Designing a nanobody against a dynein light chain

The target is dynein light chain from Digenea: MDRSYGRALRSMNDRVNTCIVKCVDMSEEMQQEAIAVSTTALQEYNIEKDIAKYIKKEFDKQYGPPWHCIVGRNYGSYVTHEVNHFIYFYSGQTAILLFRSG

The starting nanobody is: QVQLQESGGGSVQAGGSLKLSCAASGRTRTFTAIGWFRQAPGQDREFVATINVLGSTKYADSVKGRFTISRDNAKNTGYLQMNSLKPEDTAVYYCAARGPGSRLPPGEYDYWGQGTQVTVSS

Structure prediction before any mutation:
């Protein structure tokens, strides 16, 4: 297992494109962007921090900063976010939290 | 620089089935939407089906119940299963895709394939 920031993804189940949206306050088009960008990130990077960094940077570029992204498994979260700028979803066993607040 | 390539076209008798595939050249970012269009000789190109990255689908009335669009997000590929084919389905079928960060109006596509011929004989 990689000892950098975040865990390395271990299996195809962590990368599988079975996406389940758990909580959302975000337009349908932006949700599609979030899922697409995240799918790319999960294919290109192994470390959770690098996956989160990619997603956050893409959303800053497309929609303006400041976005925040957390990638992992089995975590709780409680955040304040701007209206219409929040999504929390699973891709396989990987949970992705993406929101704008600042 | 993204190019889409259709495959699976060909000739089949009425009532038959074909499955079209759409693949992107090289490594590409996951598409937010994949669609299929068709154009018969002397006709305008018409919408057939679309699927977004969340799995939501939409079909033209003329193909509902006979065609099924699907995609594999990880492979960035799209598929069109065509059942109960009729001579009226004869056309060149085009794959289209919408990239992430597209500036096009909703429902429009950034990338288009070269087309694959589907011929349904009576």
């Amino acid at each position: 297992m990689d000892r950098s920031y975040g865990r390395a993804l271990r299996s195809m189940n962590d990368r599988v494109n079975t996406c389940i949206v758990k909580c959302v306050d975000m337009s349908e088009e932006m949700q599609q962007e979030a899922i697409a960008v995240s799918t790319t990130a999960l294919q290109e990077y192994n470390i959770e921090k690098d996956i989160a960094k990619y997603i956050k940077k893409e959303f800053d570029k497309q929609y303006g900063p400041p976005w925040h992204c957390i990638v992992g498994r089995n975590y709780g979260s409680y955040v304040t976010h701007e209206v219409n700028h929040f999504i929390y979803f699973y891709s396989g066993q990987t949970a992705i939290l993406l929101f704008r607040s600042g | 620089q993204v190019q889409l390539q259709e495959s699976g076209g060909g000739s089949v008798q009425a009532g038959g089935s074909l499955k079209l595939s759409c693949a992107a050249s090289g490594r590409t970012r996951t598409f937010t939407a994949i669609g299929w269009f068709r154009q018969a000789p002397g006709q305008d190109r018409e919408f057939v089906a679309t699927i977004n990255v969340l799995g939501s689908t939409k079909y033209a009335d003329s193909v509902k119940g006979r065609f099924t669009i699907s995609r594999d997000n990880a492979k960035n590929t799209g598929y069109l299963q065509m059942n109960s084919l009729k001579p009226e389905d004869t056309a060149v079928y085009y794959c289209a895709a919408r990239g992430p960060g597209s500036r096009l109006p909703p429902g429009e596509y950034d990338y288009w394939g070269q087309g694959t011929q589907v011929t349904v004989s009576s």

The site centers on a target helix that presents acidic E29, E33 and E44 among Q32, I35, A36, T39 and T40, with E58 on a second helix. All three of the nanobody's binding loops, CDR1, CDR2 and CDR3, reach this surface. Residues are numbered sequentially along each chain, not by an antibody scheme. Every structure and binding effect here is predicted by computer, not measured in a laboratory. Each mutant is made from the best design so far and compared with it.

What does S56K do in CDR2? Prediction: the mutant ranks higher. The serine has no steady contact with the target, whereas the longer, positively charged lysine forms a salt bridge with target E28. Reaching an acidic neighbor is the likely benefit, and S56K is carried forward.

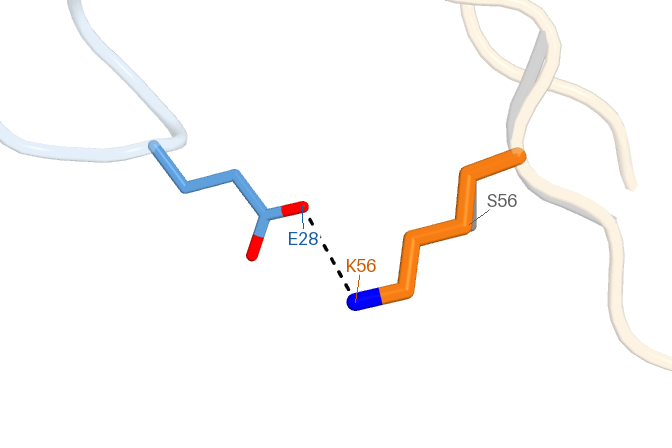
S56K beside target E28, with the old side chain gray, the new one orange and target residues blue. Throughout, dashed lines are the polar contacts of just the one model drawn; the text goes by what most predictions agree on, which may be fewer bonds.

What happens with R29Y in CDR1 and N52Y in CDR2 together? Prediction: binding is greatly reduced. Beforehand, binder R29 rests on target T40 and pairs with E58, while binder N52 lies against Q32. With both tyrosines, the model cannot place the nanobody with confidence. This mutant alone cannot assign blame to either mutation, and neither is kept.

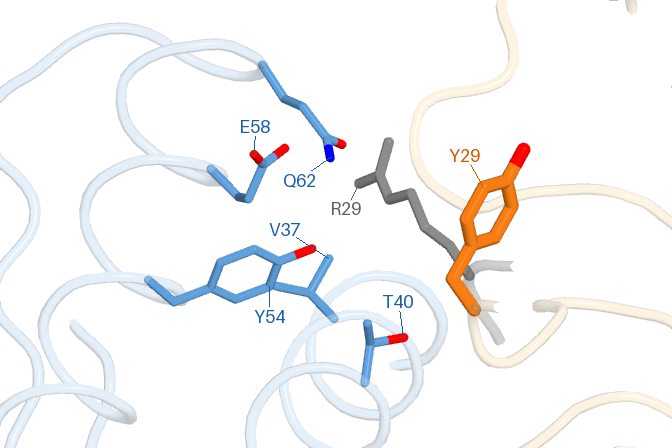
R29Y with target V37, T40, Y54, E58 and Q62.

How does G101F in CDR3 fare? Prediction: affinity is higher. The glycine offers only a backbone hydrogen bond to target E33. Phenylalanine keeps that bond and lays its ring against E33, V37, F59, Q62 and Y63, spanning the two helices. Burying this partly hydrophobic, partly aromatic patch probably outweighs the loss of a backbone hydrogen bond between binder A74 and target Q43. G101F joins S56K.

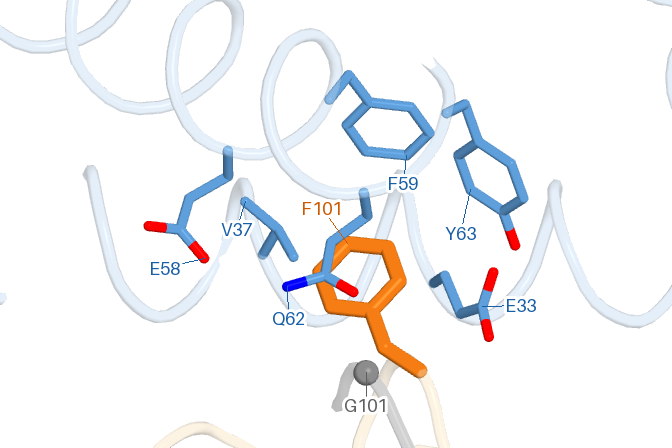
G101F with target E33, V37, E58, F59, Q62 and Y63.

What about G99L, in the same loop? Prediction: binding is essentially unchanged. Neither glycine nor leucine makes steady contact with the target, although neighboring binder P100 now touches target E33. A hydrophobic side chain seems to offer little when it has no target surface to cover. The glycine stays.

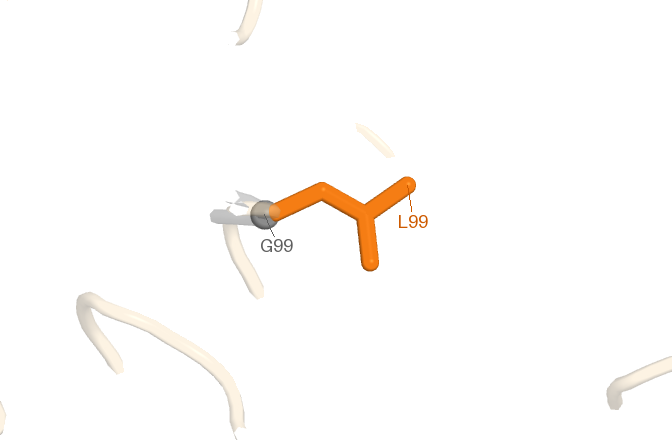
G99L, with no target residue close enough to be drawn.

What follows from T30V in CDR1? Prediction: the mutant ranks about the same. The threonine sits on target A36 and T39 and hydrogen-bonds to T40 through both backbone and side chain. Valine, similar in shape but without a hydroxyl, keeps the backbone bond and touches all three residues. Binder R29 and P100 also gain contact with target T40 and V37, respectively. The hydroxyl appears dispensable, but T30V is not adopted.

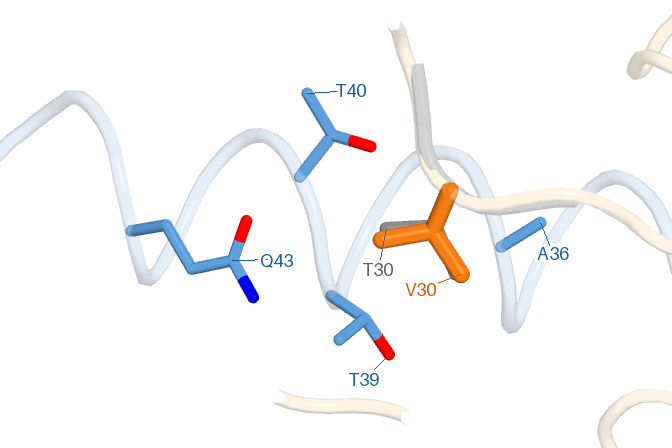
T30V with target A36, T39, T40 and Q43.

And T30N? Prediction: it is expected to hurt. Asparagine preserves the threonine's contacts with target A36 and T39 and the hydrogen bonding to T40, and binder A74 regains its bond to target Q43. The contacts therefore do not explain the drop. Possibly the amide fits less well than a compact, beta-branched side chain. T30 stays.

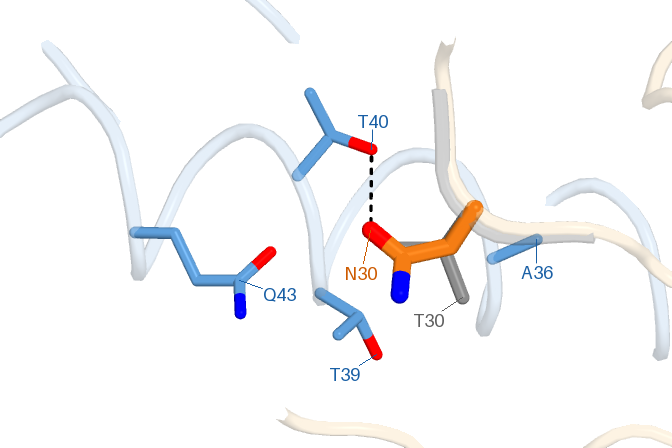
T30N with target A36, T39, T40 and Q43.

How does T30E compare? Prediction: affinity is much lower. Glutamate still meets target A36 and T39 and keeps the backbone bond to T40, but the side-chain bond disappears. Valine loses that bond without penalty, so the likelier cost is a longer, negatively charged side chain pressed against an already acidic helix. The mutation is dropped.

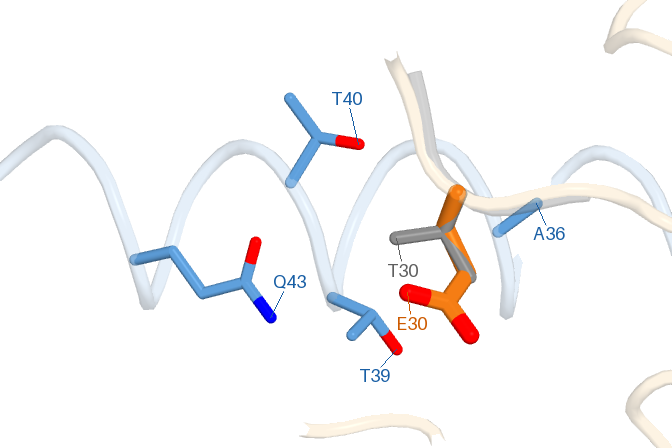
T30E with target A36, T39, T40 and Q43.

What does N52L do in CDR2? Prediction: there is no clear change in binding. Leucine lies against target Q32, as asparagine does. The nanobody shifts, giving binder L54 a backbone hydrogen bond to Q32 and bringing binder F101 against target E58, with no net gain. This position apparently accepts a medium-sized side chain, polar or not. N52 is retained.

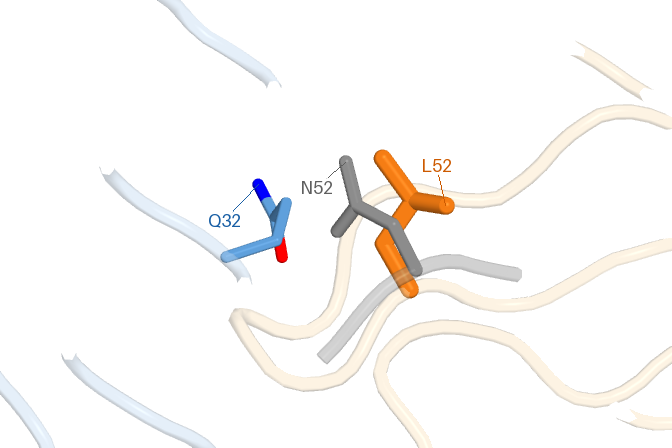
N52L beside target Q32.

What is the effect of R98Q in CDR3? Prediction: the mutant is far less likely to bind, by the model. Arginine forms a salt bridge with target E29, while the shorter, neutral glutamine has no steady partner. A new contact between binder L54 and target Q31 does not compensate. The charge pair looks important, and R98 stays.

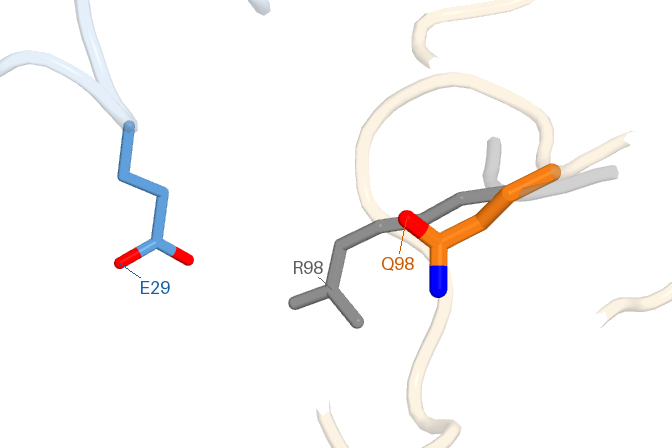
R98Q beside target E29.

What happens with F101R? Prediction: binding is sharply reduced. Arginine keeps the backbone bond to target E33, forms a salt bridge with E58 and touches K61 and Q62, but its charge sits close to that of K61. The ring's packing on E33, V37, F59 and Y63 is gone. The new salt bridge seems a poor trade for that coverage, so F101 remains.

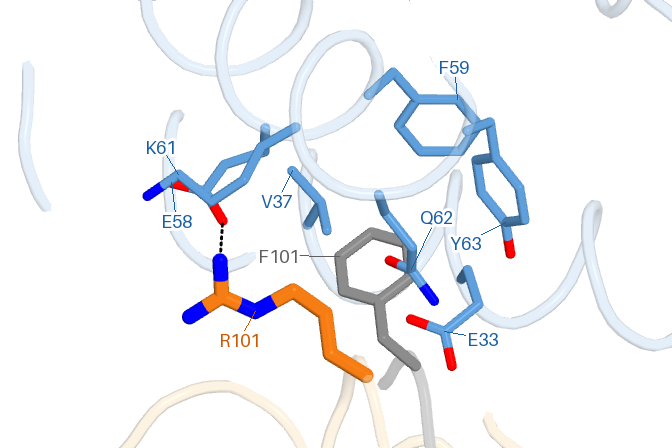
F101R with target E33, V37, E58, F59, K61, Q62 and Y63.

And F101S? Prediction: this mutant ranks far lower. Serine holds the backbone bond to target E33 and adds a hydrogen bond to Q62, but makes none of the ring's packing contacts. Since it carries no charge, the result suggests that losing the packing is costly even without repulsion from K61. It is not kept.

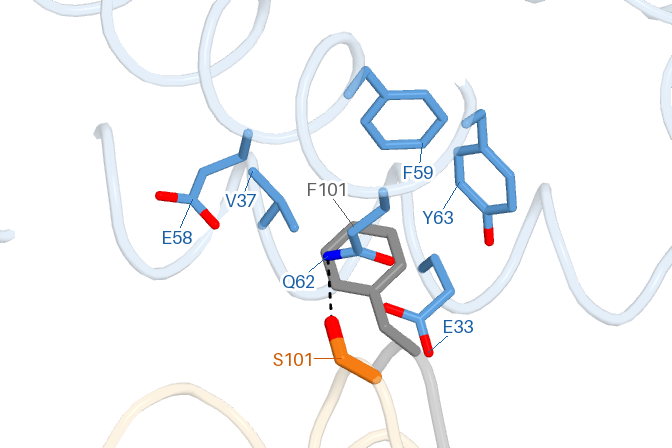
F101S with target E33, V37, E58, F59, Q62 and Y63.

What do R98T and F101I do together in CDR3? Prediction: the pair is expected to hurt badly. No reliable bound arrangement emerges. Threonine cannot supply the charge that pairs with target E29, and isoleucine replaces the flat ring against V37, F59 and Y63 with a smaller, branched group. Either could matter, their shares cannot be separated, and both are discarded.

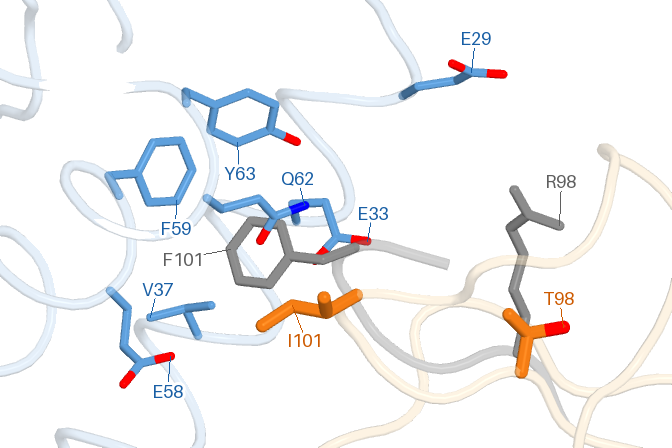
R98T and F101I with target E29, E33, V37, E58, F59, Q62 and Y63.

What comes of R29Y in CDR1 with L104R in CDR3? Prediction: binding is improved. Tyrosine gives up the arginine's salt bridge with target E58 but hydrogen-bonds to that residue and rests on V37, T40 and E58. Position 104 has no steady target contact before or after. In the binder's framework, N73 now touches target V16 and hydrogen-bonds to its backbone, and A74 meets target N13.

The tyrosine's broader contact is an appealing explanation, but R104 also adds positive charge to a binder facing an acidic site, and neither mutation is tested alone. The result does cast suspicion on N52Y in the earlier pair, though that design also lacked F101. Both R29Y and L104R are carried forward.

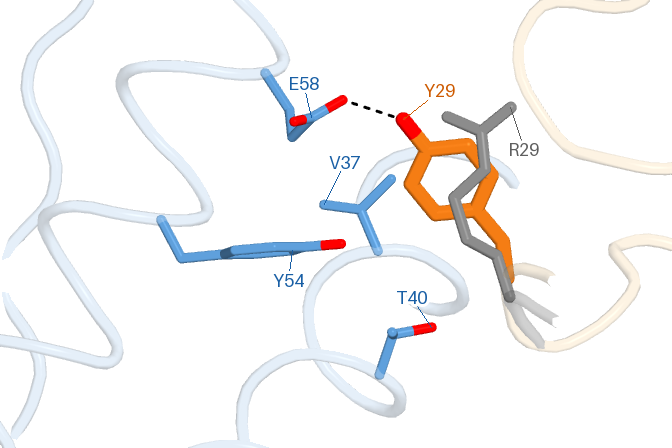
R29Y with target V37, T40, Y54 and E58.

How does F101R fare alongside Y29 and R104? Prediction: affinity is much lower. Arginine again keeps the backbone bond to target E33 and pairs with E58 near the like-charged K61, but packs only against Q62. Binder Y29 also loses its hold on target V37 and E58, perhaps because the two side chains compete for E58. F101 stays.

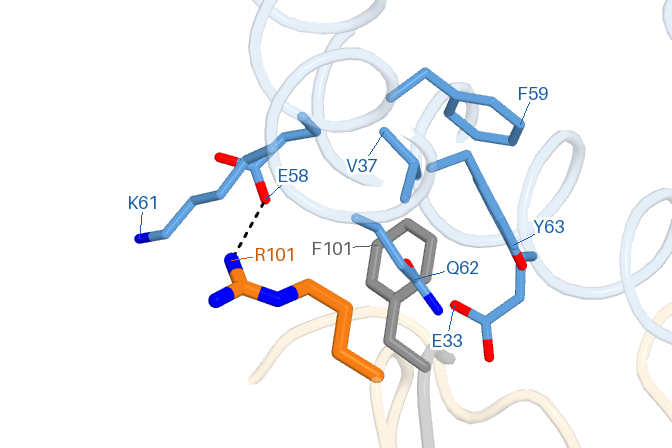
F101R with target E33, V37, E58, F59, K61, Q62 and Y63.

What does V53A do in CDR2? Prediction: the mutant is less likely to bind, by the model. Alanine touches target Q32 and I35 just as valine does, though with less hydrophobic surface. Binder L54 and K56 gain contacts, while framework N73 and A74 lose theirs with target V16 and N13. Valine's bulk may help seat the nanobody, and it is retained.

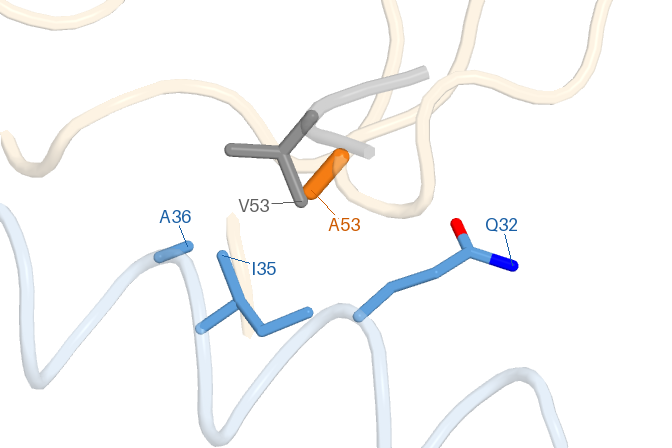
V53A with target Q32, I35 and A36.

What about F101G, which restores the starting residue? Prediction: the mutant ranks far lower. Of this position's contacts, only the backbone bond to target E33 survives. Binder Y29 also lets go of target V37 and E58, this time with no arginine competing, which suggests that the phenylalanine helps keep Y29 in place. The reversion is not kept.

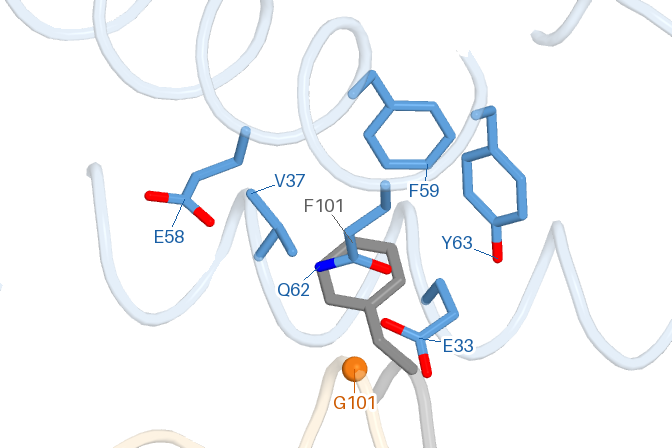
F101G with target E33, V37, E58, F59, Q62 and Y63.

How does F101S behave in this background? Prediction: binding is strongly reduced. The model finds no dependable placement, so the serine's contacts cannot be described. Removing the ring that covers target V37, F59 and Y63 is the probable cause, and the best design so far is unchanged.

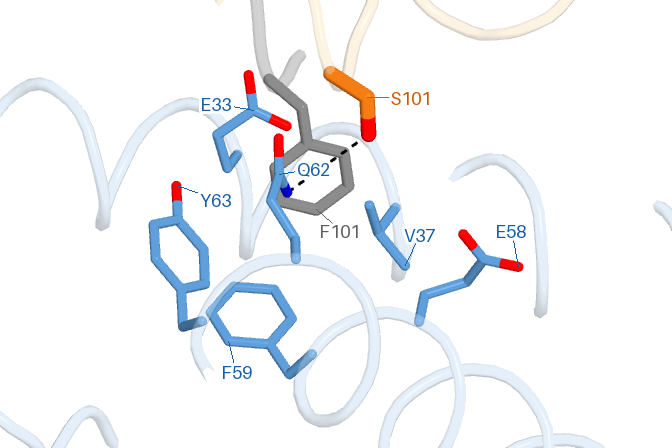
F101S with target E33, V37, E58, F59, Q62 and Y63.

What happens with P100H in CDR3? Prediction: affinity falls steeply. Proline sits against target E33 and V37, whereas histidine only grazes E33 and E58. Binder Y29 stops packing against E58, and framework D72 and N73 lose hydrogen bonds to target N17 and V16. Proline's compact ring probably both fits the surface and stiffens the loop beside F101. P100 stays.

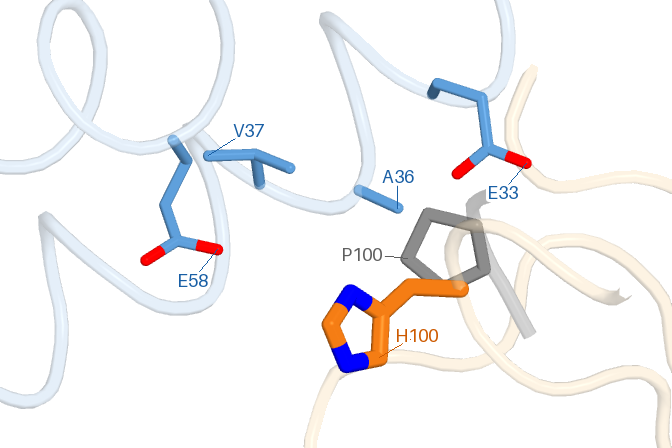
P100H with target E33, A36, V37 and E58.

And F101V? Prediction: the mutant is much less likely to bind, by the model. Its position on the target is too uncertain for contacts to be read. Valine is hydrophobic, but presumably too short to reach from target E33 and V37 across to F59, Q62 and Y63 as the ring does. It is not adopted.

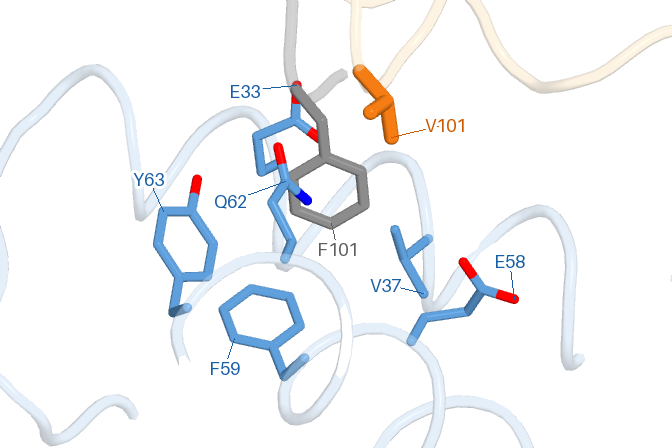
F101V with target E33, V37, E58, F59, Q62 and Y63.

The best design overall carries R29Y, S56K, G101F and L104R. It ranks far above the start, and its interface is modelled with confidence. Its sequence is: QVQLQESGGGSVQAGGSLKLSCAASGRTYTFTAIGWFRQAPGQDREFVATINVLGKTKYADSVKGRFTISRDNAKNTGYLQMNSLKPEDTAVYYCAARGPFSRRPPGEYDYWGQGTQVTVSS

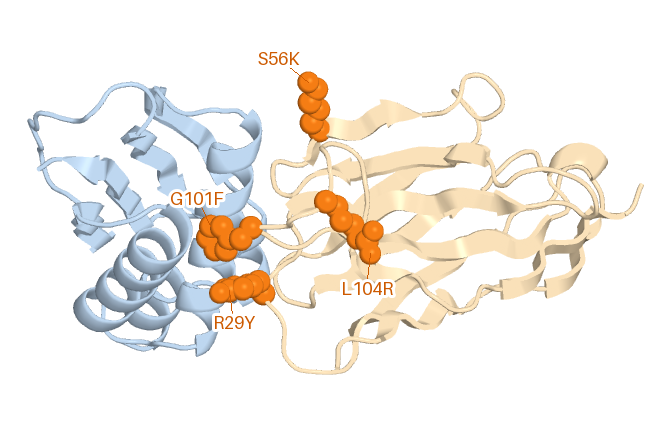
The whole final complex, with the target pale blue, the binder pale orange and side chains that differ from the start as orange spheres.

What, then, does this target want from a binder? The predictions most strongly favor three CDR3 residues: positively charged R98 opposite target E29, compact P100 against E33 and V37, and a large aromatic side chain at 101 covering V37, F59, Q62 and Y63. Phenylalanine is the only aromatic tried there, and it outranks the small, branched and charged alternatives.

Around that core, they favor a small beta-branched residue at binder position 30, threonine or valine, and valine over alanine at 53 against target Q32 and I35. Asparagine and leucine do equally well at 52. Y29 and R104 are favored as a pair. K56 is predicted to help, although its salt bridge with target E28 comes and goes and is absent from the final model. Binder R27 pairs with target E44, and framework residues 72 to 74 reach target M12, N13, V16 and N17, but these positions are untested.

The predictions argue against asparagine or glutamate at binder position 30, histidine at 100, tyrosines at both 29 and 52, removing the charge at 98, and trading the ring at 101 for a hydrogen bond or a salt bridge.